# Fitting a nanobody to platelet-activating factor acetylhydrolase IB subunit alpha1

A phenylalanine juts from a short helix of platelet-activating factor acetylhydrolase IB subunit alpha1, and the starting nanobody gathers framework and loop side chains around its ring. Nearby lie more aromatic residues, a lysine and several largely hydrophobic strands.

Target sequence: MSAESSNPAATPTPCEDTQGDGRWMSLHNGFVSYSKDKEPDVLFVGDSLVQLMHQFGIWRQLFSPLHCLNFGVGGDATQHVLWRLSNGELDNISPKVVVLWVGTNNHGHTAEQICGGIMAIVQVIHNKLPHAQTLVLGLLPRGKMPNPLRERNANVNKLVEDALSSLPYAHFLNVDPDHCFKAFKTSHYHMSSF

Starting nanobody: QVQLQESGGGLVQAGGSLRLSCAASGRFIIILASGWFRQAPGKEREFVAAIDWLFGATNYADSVKGRFTISRDNAKNTVYLQMNSLKPEDTAVYYCAALVISSSGKPTPYWGQGTQVTVSS

In silico complex, binder last:
Amino acid sequence: MSAESSNPAATPTPCEDTQGDGRWMSLHNGFVSYSKDKEPDVLFVGDSLVQLMHQFGIWRQLFSPLHCLNFGVGGDATQHVLWRLSNGELDNISPKVVVLWVGTNNHGHTAEQICGGIMAIVQVIHNKLPHAQTLVLGLLPRGKMPNPLRERNANVNKLVEDALSSLPYAHFLNVDPDHCFKAFKTSHYHMSSF
Amino acid sequence: QVQLQESGGGLVQAGGSLRLSCAASGRFIIILASGWFRQAPGKEREFVAAIDWLFGATNYADSVKGRFTISRDNAKNTVYLQMNSLKPEDTAVYYCAALVISSSGKPTPYWGQGTQVTVSS
């Protein structure tokens, strides 16, 4: 009886096969099988936003000696990722970095529940891969106008950033372009002085 | 180690154009943002333009908006700065810069060696 067993976002759950075609489990089994032949330095895991990283030019695979695996599954919520990582996707690899991006699809969950789900995933990663660093990407705003999902995703980010601040093995990254530009400018400004 | 290599600098007449390129190589995980700073003699280095890794969103210094365009080629790990309507005030050493996630998971800044751009009046 841990607190995670009462939070649906933190309870490992296979995705429902609403289409009747077994696609979700087939993708999962494919990731498990594919991982047996690879020695990745970096694992990407999450929902469709992770899956789409190939389309945004994960260009470092073209110029870098690092090997990467991408275990993004469209539509996944935290409990689905938690199930996959608890059921073989981590068993045959030892990446140095795990990039986690999940939570926007947790329909009907509170920000606190989603944070608990993300933290359960971080814990599973650390338990199975004690030498890996986990980079948790912040959720994006939903929609162009203020709405409850924009507020929920922003609240998740605040909760997750705070929860990760005490961990030496996991880090929060806000991927909002404005935050990235601010970090870029700040990181390089003082180094340009001669 | 990440290495950034600039190219495309040179001498150009006022009103002319140049295109700078910056290719990234080495061991890295993610380039979070890349872009350009410049430094004229006797002045502090200043931000010019940046593009983020995930969405390709762009950000420009006010002094170059409408004249400069940053873009990227994801397959080549290369970022470009198209500089149009150049003015003598644009004369500087242009530095490519990138904010990169290394194997430690920590964002780390990297600089290129710089390329001279000289705009004659």

All structures and outcomes here are in silico predictions, with binding judged by a model's score for the interface. Numbering runs sequentially along each chain, without an antibody scheme.

That ring is the target's Phe184. The binder's CDR2 lies against neighbouring Pro177 and Phe181, while CDR1 reaches toward Val42 and Val97. A script picks the swaps, all in the binder, and each trial is compared with the current lead, the best design so far.

## Trial 1: L54V/I101V

What happens when CDR2's Leu54 and CDR3's Ile101 both shrink to valine?

Result: Predicted binding is much weaker. Leu54 rests against the target's Trp101 and Val175, whereas valine only grazes Ile58 and Leu62, and the pose shifts. Binder position 101 skims the target's Leu135 either way. Lost reach at 54 is a plausible cause, though the swaps are not separated here.

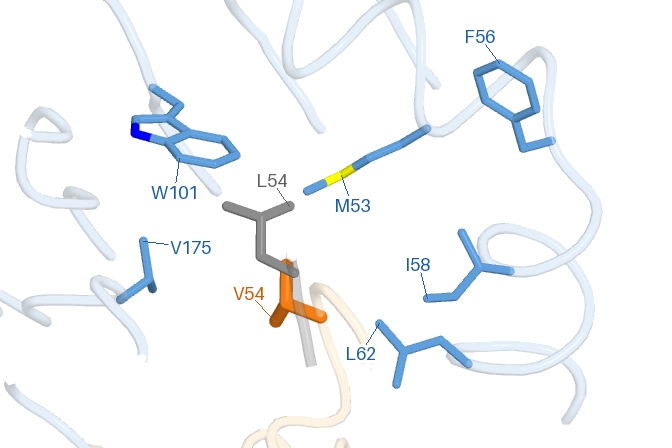
L54V near the target's Trp101, Val175, Ile58 and Leu62, with the old side chain gray, the new one orange and target residues blue. Dashes in these pictures mark polar contacts in a single prediction; some don't hold up in repeat predictions, and the text doesn't count them.

## Trial 2: R27Q/N59I

How does the binder fare with glutamine at 27 in CDR1 and isoleucine at 59 in CDR2?

Result: It ranks far lower. Arg27 forms a salt bridge with the target's Asp41, while Gln27 finds no stable partner. Ile59 still meets the target's Phe181 but cannot replace asparagine's hydrogen bond to Lys185. The pose moves, and either polar loss could be responsible.

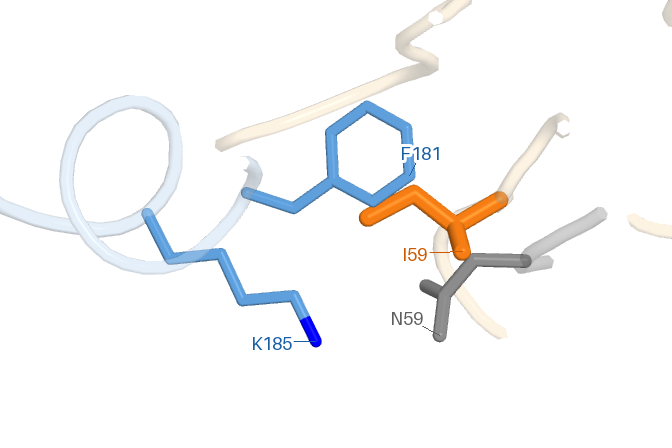
N59I beside the target's Phe181 and Lys185.

## Trial 3: I29E/S34M

What do glutamate at 29 and methionine at 34 do in CDR1?

Result: The pair is predicted to diminish binding. Ile29 nestles against the target's Val42 and Val97, which glutamate merely brushes. A carboxylate probably suits this greasy patch poorly. Position 34 stays at the fringe of the target's Phe184.

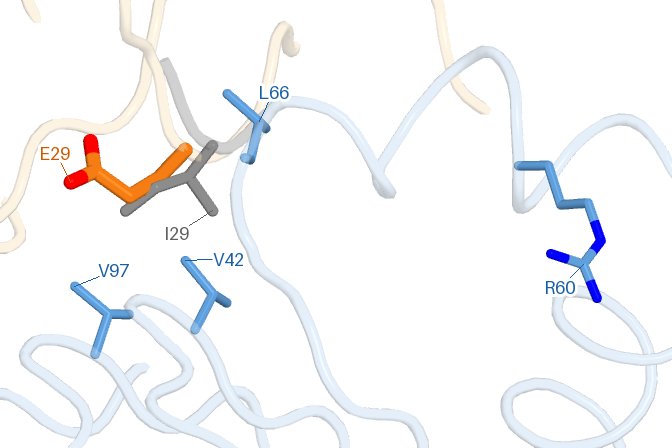
I29E among the target's Val42, Arg60, Leu66 and Val97.

## Trial 4: L54I

Does it matter if CDR2's Leu54 becomes its isomer, isoleucine?

Result: The design is predicted to bind far more weakly. Isoleucine keeps the target's Val175 but loses Trp101, and as the pose shifts, the binder's Ala33 leaves the target's Phe184. Isoleucine and valine both branch next to the backbone, so shape may matter more here than hydrophobicity.

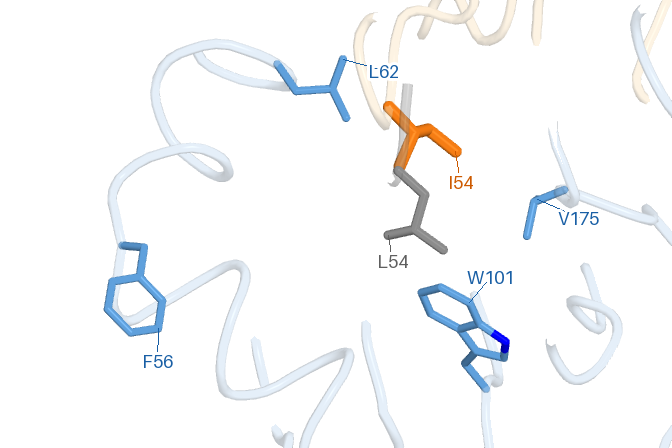
L54I with the target's Phe56, Leu62, Trp101 and Val175.

## Trial 5: S34M

What does methionine at CDR1 position 34 do alone?

Result: Predicted binding is essentially unchanged. Like serine, methionine hardly reaches the target's Phe184. This points to Glu29 as the liability in trial 3. The binder's Leu54 also loses the target's Trp101 here, so that contact alone is unlikely to explain trial 4.

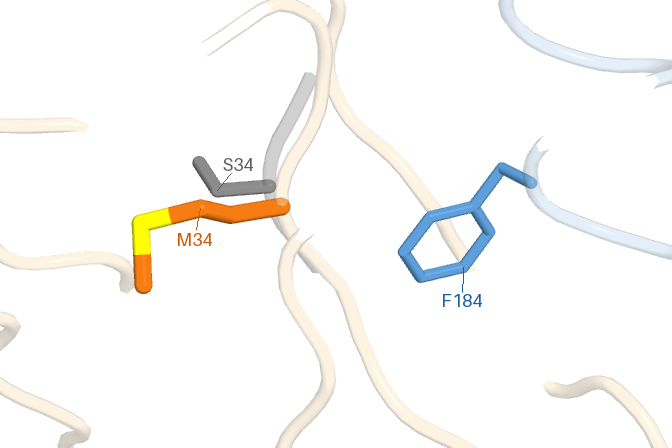
S34M near the target's Phe184.

## Trial 6: G105L

What follows when CDR3's Gly105 becomes leucine?

Result: The swap is predicted to boost binding, and G105L enters the current lead. Glycine only skirts the target's Leu135 and His171, while leucine settles onto Val97 and Gln133. Covering this strand surface with a nonpolar side chain likely explains the gain. Elsewhere, the binder's Leu32 picks up the target's Cys180.

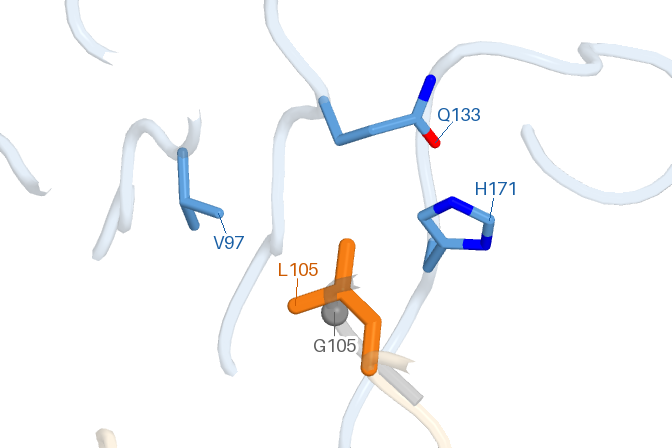
G105L with the target's Val97, Gln133 and His171.

## Trial 7: I29L

How does leucine compare with isoleucine at CDR1 position 29?

Result: The two rank about level, so Ile29 stays. Leucine holds the target's Val42 and trades Val97 for Phe63. This patch seems to accept more than one hydrophobic shape.

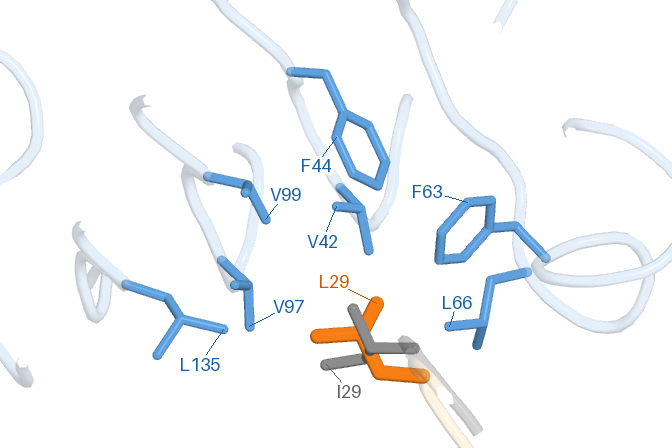
I29L among the target's Val42, Phe44, Phe63 and Val97.

## Trial 8: I51L/N59V

What comes of leucine at 51 and valine at 59 in CDR2?

Result: The variant is far inferior by the score. Position 51 remains marginal to the target's Phe181. Val59 lies against that ring but gives up the hydrogen bond to the target's Lys185, and the pose shifts. As in trial 2, a nonpolar residue at 59 accompanies a steep drop, although neither trial isolates it.

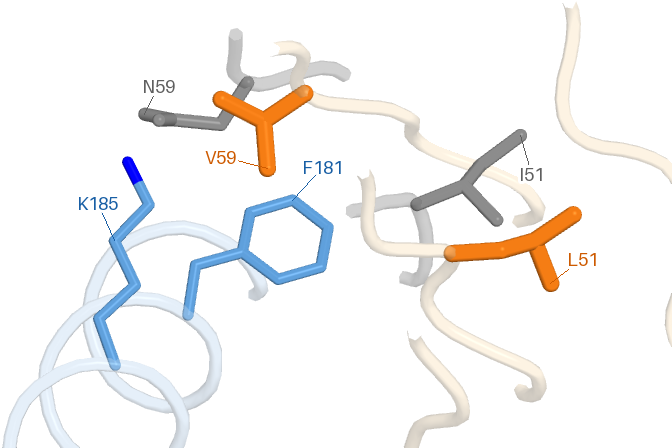
N59V and I51L near the target's Phe181 and Lys185.

## Trial 9: I30N/L105R

How do asparagine at 30 in CDR1 and arginine at 105 in CDR3 perform?

Result: Predicted binding is far weaker. Arg105 abandons the target's Val97 and Gln133 for Ser165, and Asn30 loses isoleucine's faint contact with the target's Leu135, Leu137 and Leu173. The binder's Ile29 also comes away from its valine partners. Together, the polar swaps appear to loosen the hold on the strands.

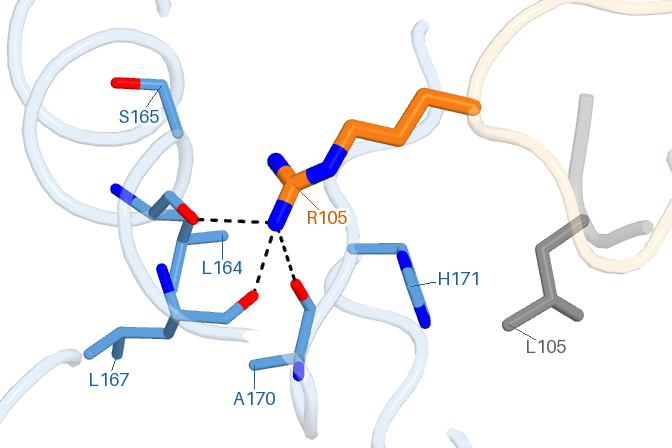
L105R near the target's Leu164, Ser165 and His171, with the old binder laid onto the new pose.

## Trial 10: L32F/S34Y

What is the effect of aromatic rings at CDR1 positions 32 and 34?

Result: This design ranks lower. Phe32 meets the same target residues as leucine, Leu173 and Cys180, and Tyr34 stays peripheral. Meanwhile the binder's Phe37 and Phe47 lose the target's Lys185 and Phe184, respectively. The added bulk may disturb how the framework sits on the helix.

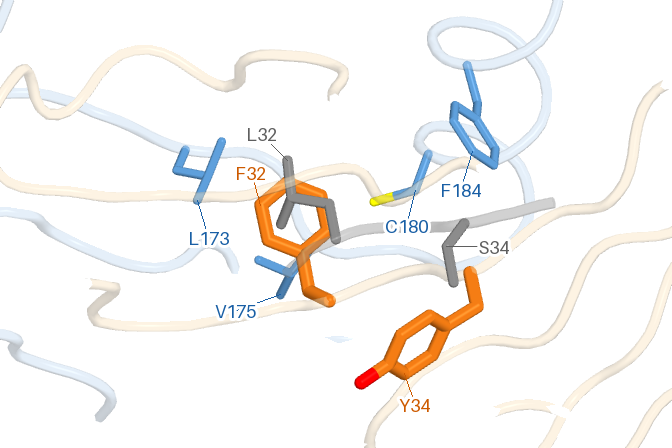
L32F and S34Y with the target's Leu173, Val175, Cys180 and Phe184.

## Trial 11: L32K/D52S

What about lysine at 32 in CDR1 with serine at 52 in CDR2?

Result: The ranking hardly moves. Lys32 keeps the target's Leu173 and Cys180, presumably using its hydrocarbon stem much as leucine would. Ser52 retains aspartate's contacts with the target's Pro177 and Phe181, suggesting that the negative charge is dispensable.

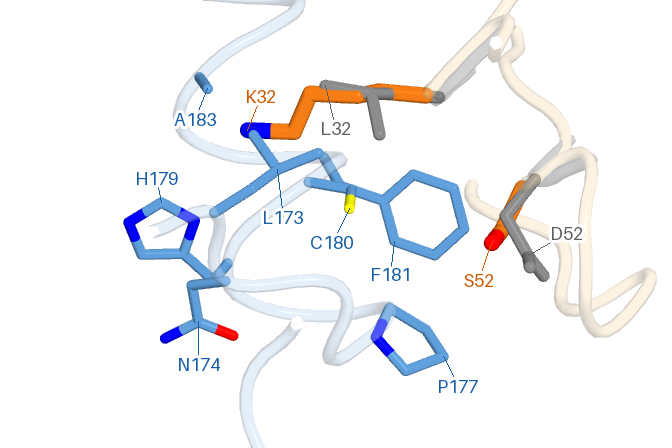
L32K and D52S near the target's Leu173, Pro177, Cys180 and Phe181.

## Trial 12: I29V/D52S

And if Ser52 is paired with valine at CDR1 position 29?

Result: Predicted binding holds steady. Val29 keeps the target's Val42 but not Val97, while Ser52 keeps Phe181 but not Pro177. Both smaller side chains seem to preserve enough of the fit.

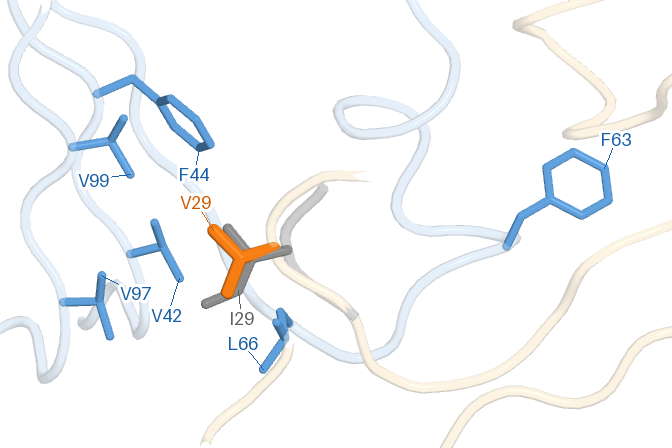
I29V among the target's Val42, Phe44, Phe63 and Val97.

## Trial 13: I29L/F55Y

How does Leu29 in CDR1 combine with tyrosine at 55 in CDR2?

Result: The design is comparable by the score. Leu29 again meets the target's Val42. Tyr55 loses the target's Trp101 but stays on Leu140 and Pro177, so the ring appears to do its job with or without a hydroxyl.

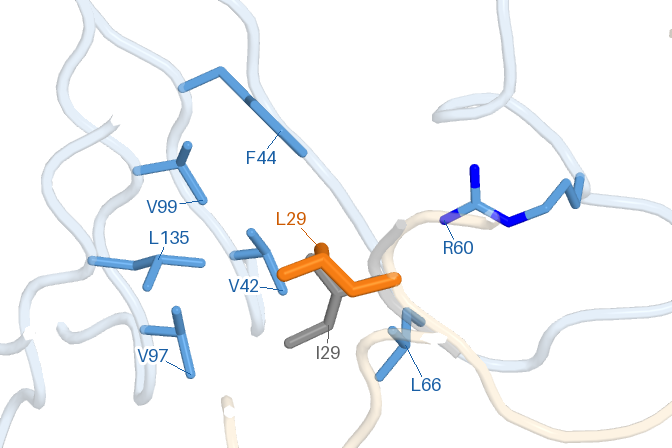
I29L with the target's Val42, Phe44, Leu66 and Val97.

## Trial 14: R27A/F28Y

What changes with alanine at 27 and tyrosine at 28 in CDR1?

Result: The pair leaves predicted binding about where it is. Ala27 gives up the salt bridge to the target's Asp41 and touches Pro65. Where Phe28 only grazes the target's Leu66, Tyr28 leans on Leu62 and hydrogen bonds to the Gln61 backbone. The changes may offset each other, or the salt bridge may matter little.

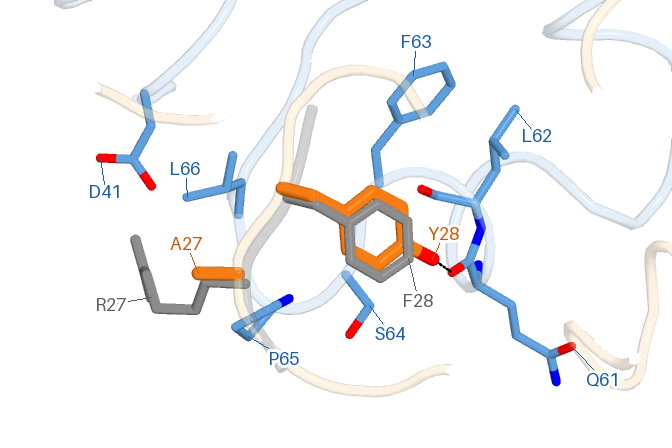
F28Y and R27A near the target's Asp41, Gln61, Leu62 and Pro65.

## Trial 15: N59D

How does aspartate compare with asparagine at CDR2 position 59?

Result: It ranks about the same, and the current lead still carries only G105L. Asp59 stays against the target's Phe181 and turns the hydrogen bond with Lys185 into a salt bridge. Alongside trials 2 and 8, this suggests that the lysine needs a polar partner, with no evident bonus for charge.

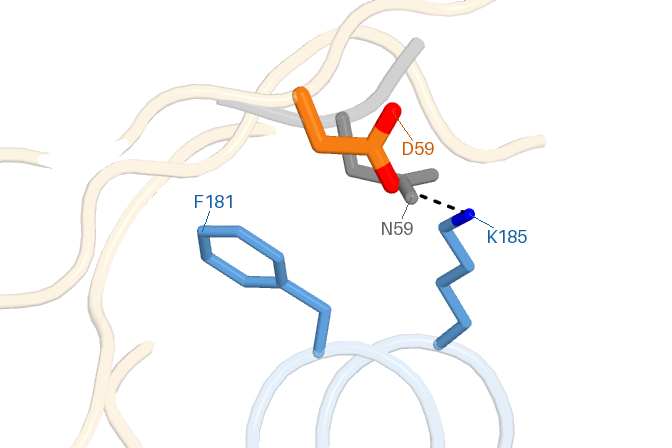
N59D beside the target's Phe181 and Lys185.

## Trial 16: D52S/P109M

What happens when Ser52 in CDR2 is paired with methionine at 109 in CDR3?

Result: The design is predicted to bind more tightly, and both swaps carry forward. Ser52 preserves the contacts with the target's Pro177 and Phe181. Pro109 meets the target's Ser187, and the longer, flexible methionine reaches Phe184 too. That new packing is a plausible source of the gain, but neither swap is tested alone.

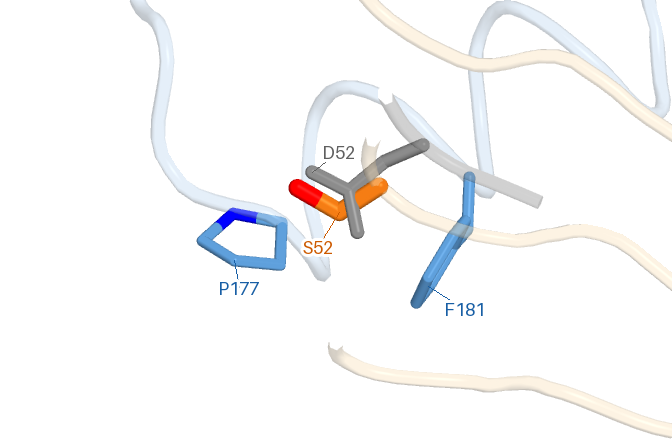
D52S with the target's Pro177 and Phe181.

## Trial 17: A33V/S103L

What do valine at 33 in CDR1 and leucine at 103 in CDR3 bring?

Result: Predicted binding is stronger, so both join the current lead. Ala33 meets the target's Phe184, whereas valine also spans Cys180 and Phe181. Ser103 has no consistent partner, but leucine lies against the target's Leu66 and Lys96. The binder's Leu105 also gains the target's His171. Both swaps add nonpolar packing, and either or both may account for the gain.

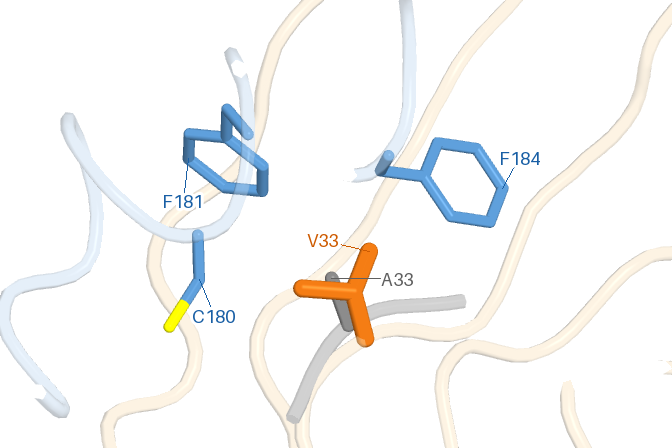
A33V against the target's Cys180, Phe181 and Phe184.

## Trial 18: G35L/T58Y

What is the effect of leucine at 35 in CDR1 and tyrosine at 58 in CDR2?

Result: The pair is predicted to diminish binding sharply. Leu35 presses on the target's Phe184, which glycine scarcely reaches, but the binder's Phe37 and Ala50 lose that ring. Position 58 stays at the edge of the target's Phe181. Leucine may crowd an already well-fitted space, although Tyr58 could contribute.

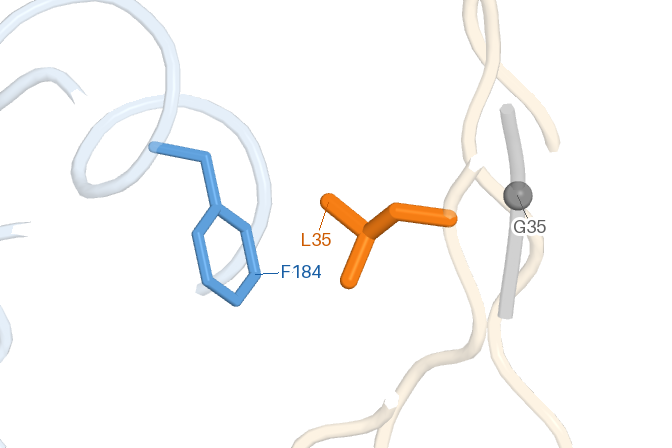
G35L beside the target's Phe184.

## The best design: A33V/D52S/S103L/G105L/P109M

The design from trial 17 is the overall best. It ranks far higher than the start, and its interface is predicted with confidence.

Final nanobody: QVQLQESGGGLVQAGGSLRLSCAASGRFIIILVSGWFRQAPGKEREFVAAISWLFGATNYADSVKGRFTISRDNAKNTVYLQMNSLKPEDTAVYYCAALVISLSLKPTMYWGQGTQVTVSS

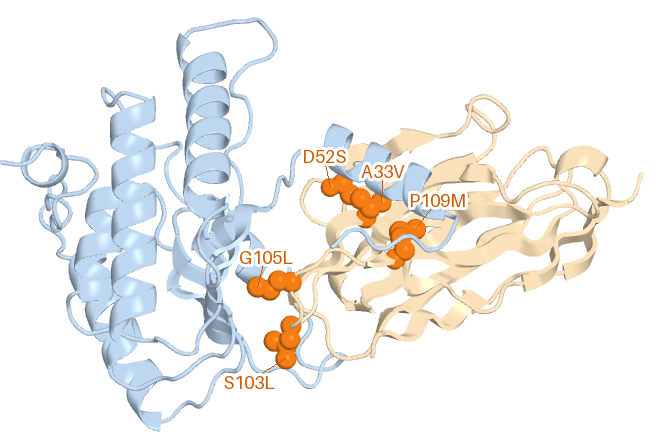
The whole final complex, with the target pale blue, the binder pale orange and side chains that differ from the start as orange spheres.

## What this target wants

The predictions favor a snug, nonpolar cradle for the target's Phe181 and Phe184. The binder's Val33, Phe37, Phe47, Ala50, Ala97 and Met109 surround Phe184, while small residues at 52 and 57 lie against Phe181. Beside them, they favor asparagine or aspartate at binder position 59 to meet the target's Lys185.

Across the strands, the predictions favor aliphatic side chains. Isoleucine, leucine or valine at binder position 29 suits the target's Val42. Leucine at 105, the only swap shown to raise the ranking by itself, covers the target's Val97, Gln133 and His171, with the binder's Leu103 nearby on the target's Leu66 and Lys96. In CDR2, they favor leucine at 54, which ends up against the target's Met53 and Ile58, and an aromatic ring at 55 over Leu140 and Pro177.

The clearest thing to avoid is branching next to the backbone at 54. Paired swaps also argue, less firmly, against charge at 29 or 105, a polar residue at 30, nonpolar residues at 59, aromatic rings at 32 and 34 together, and extra bulk at 35 and 58.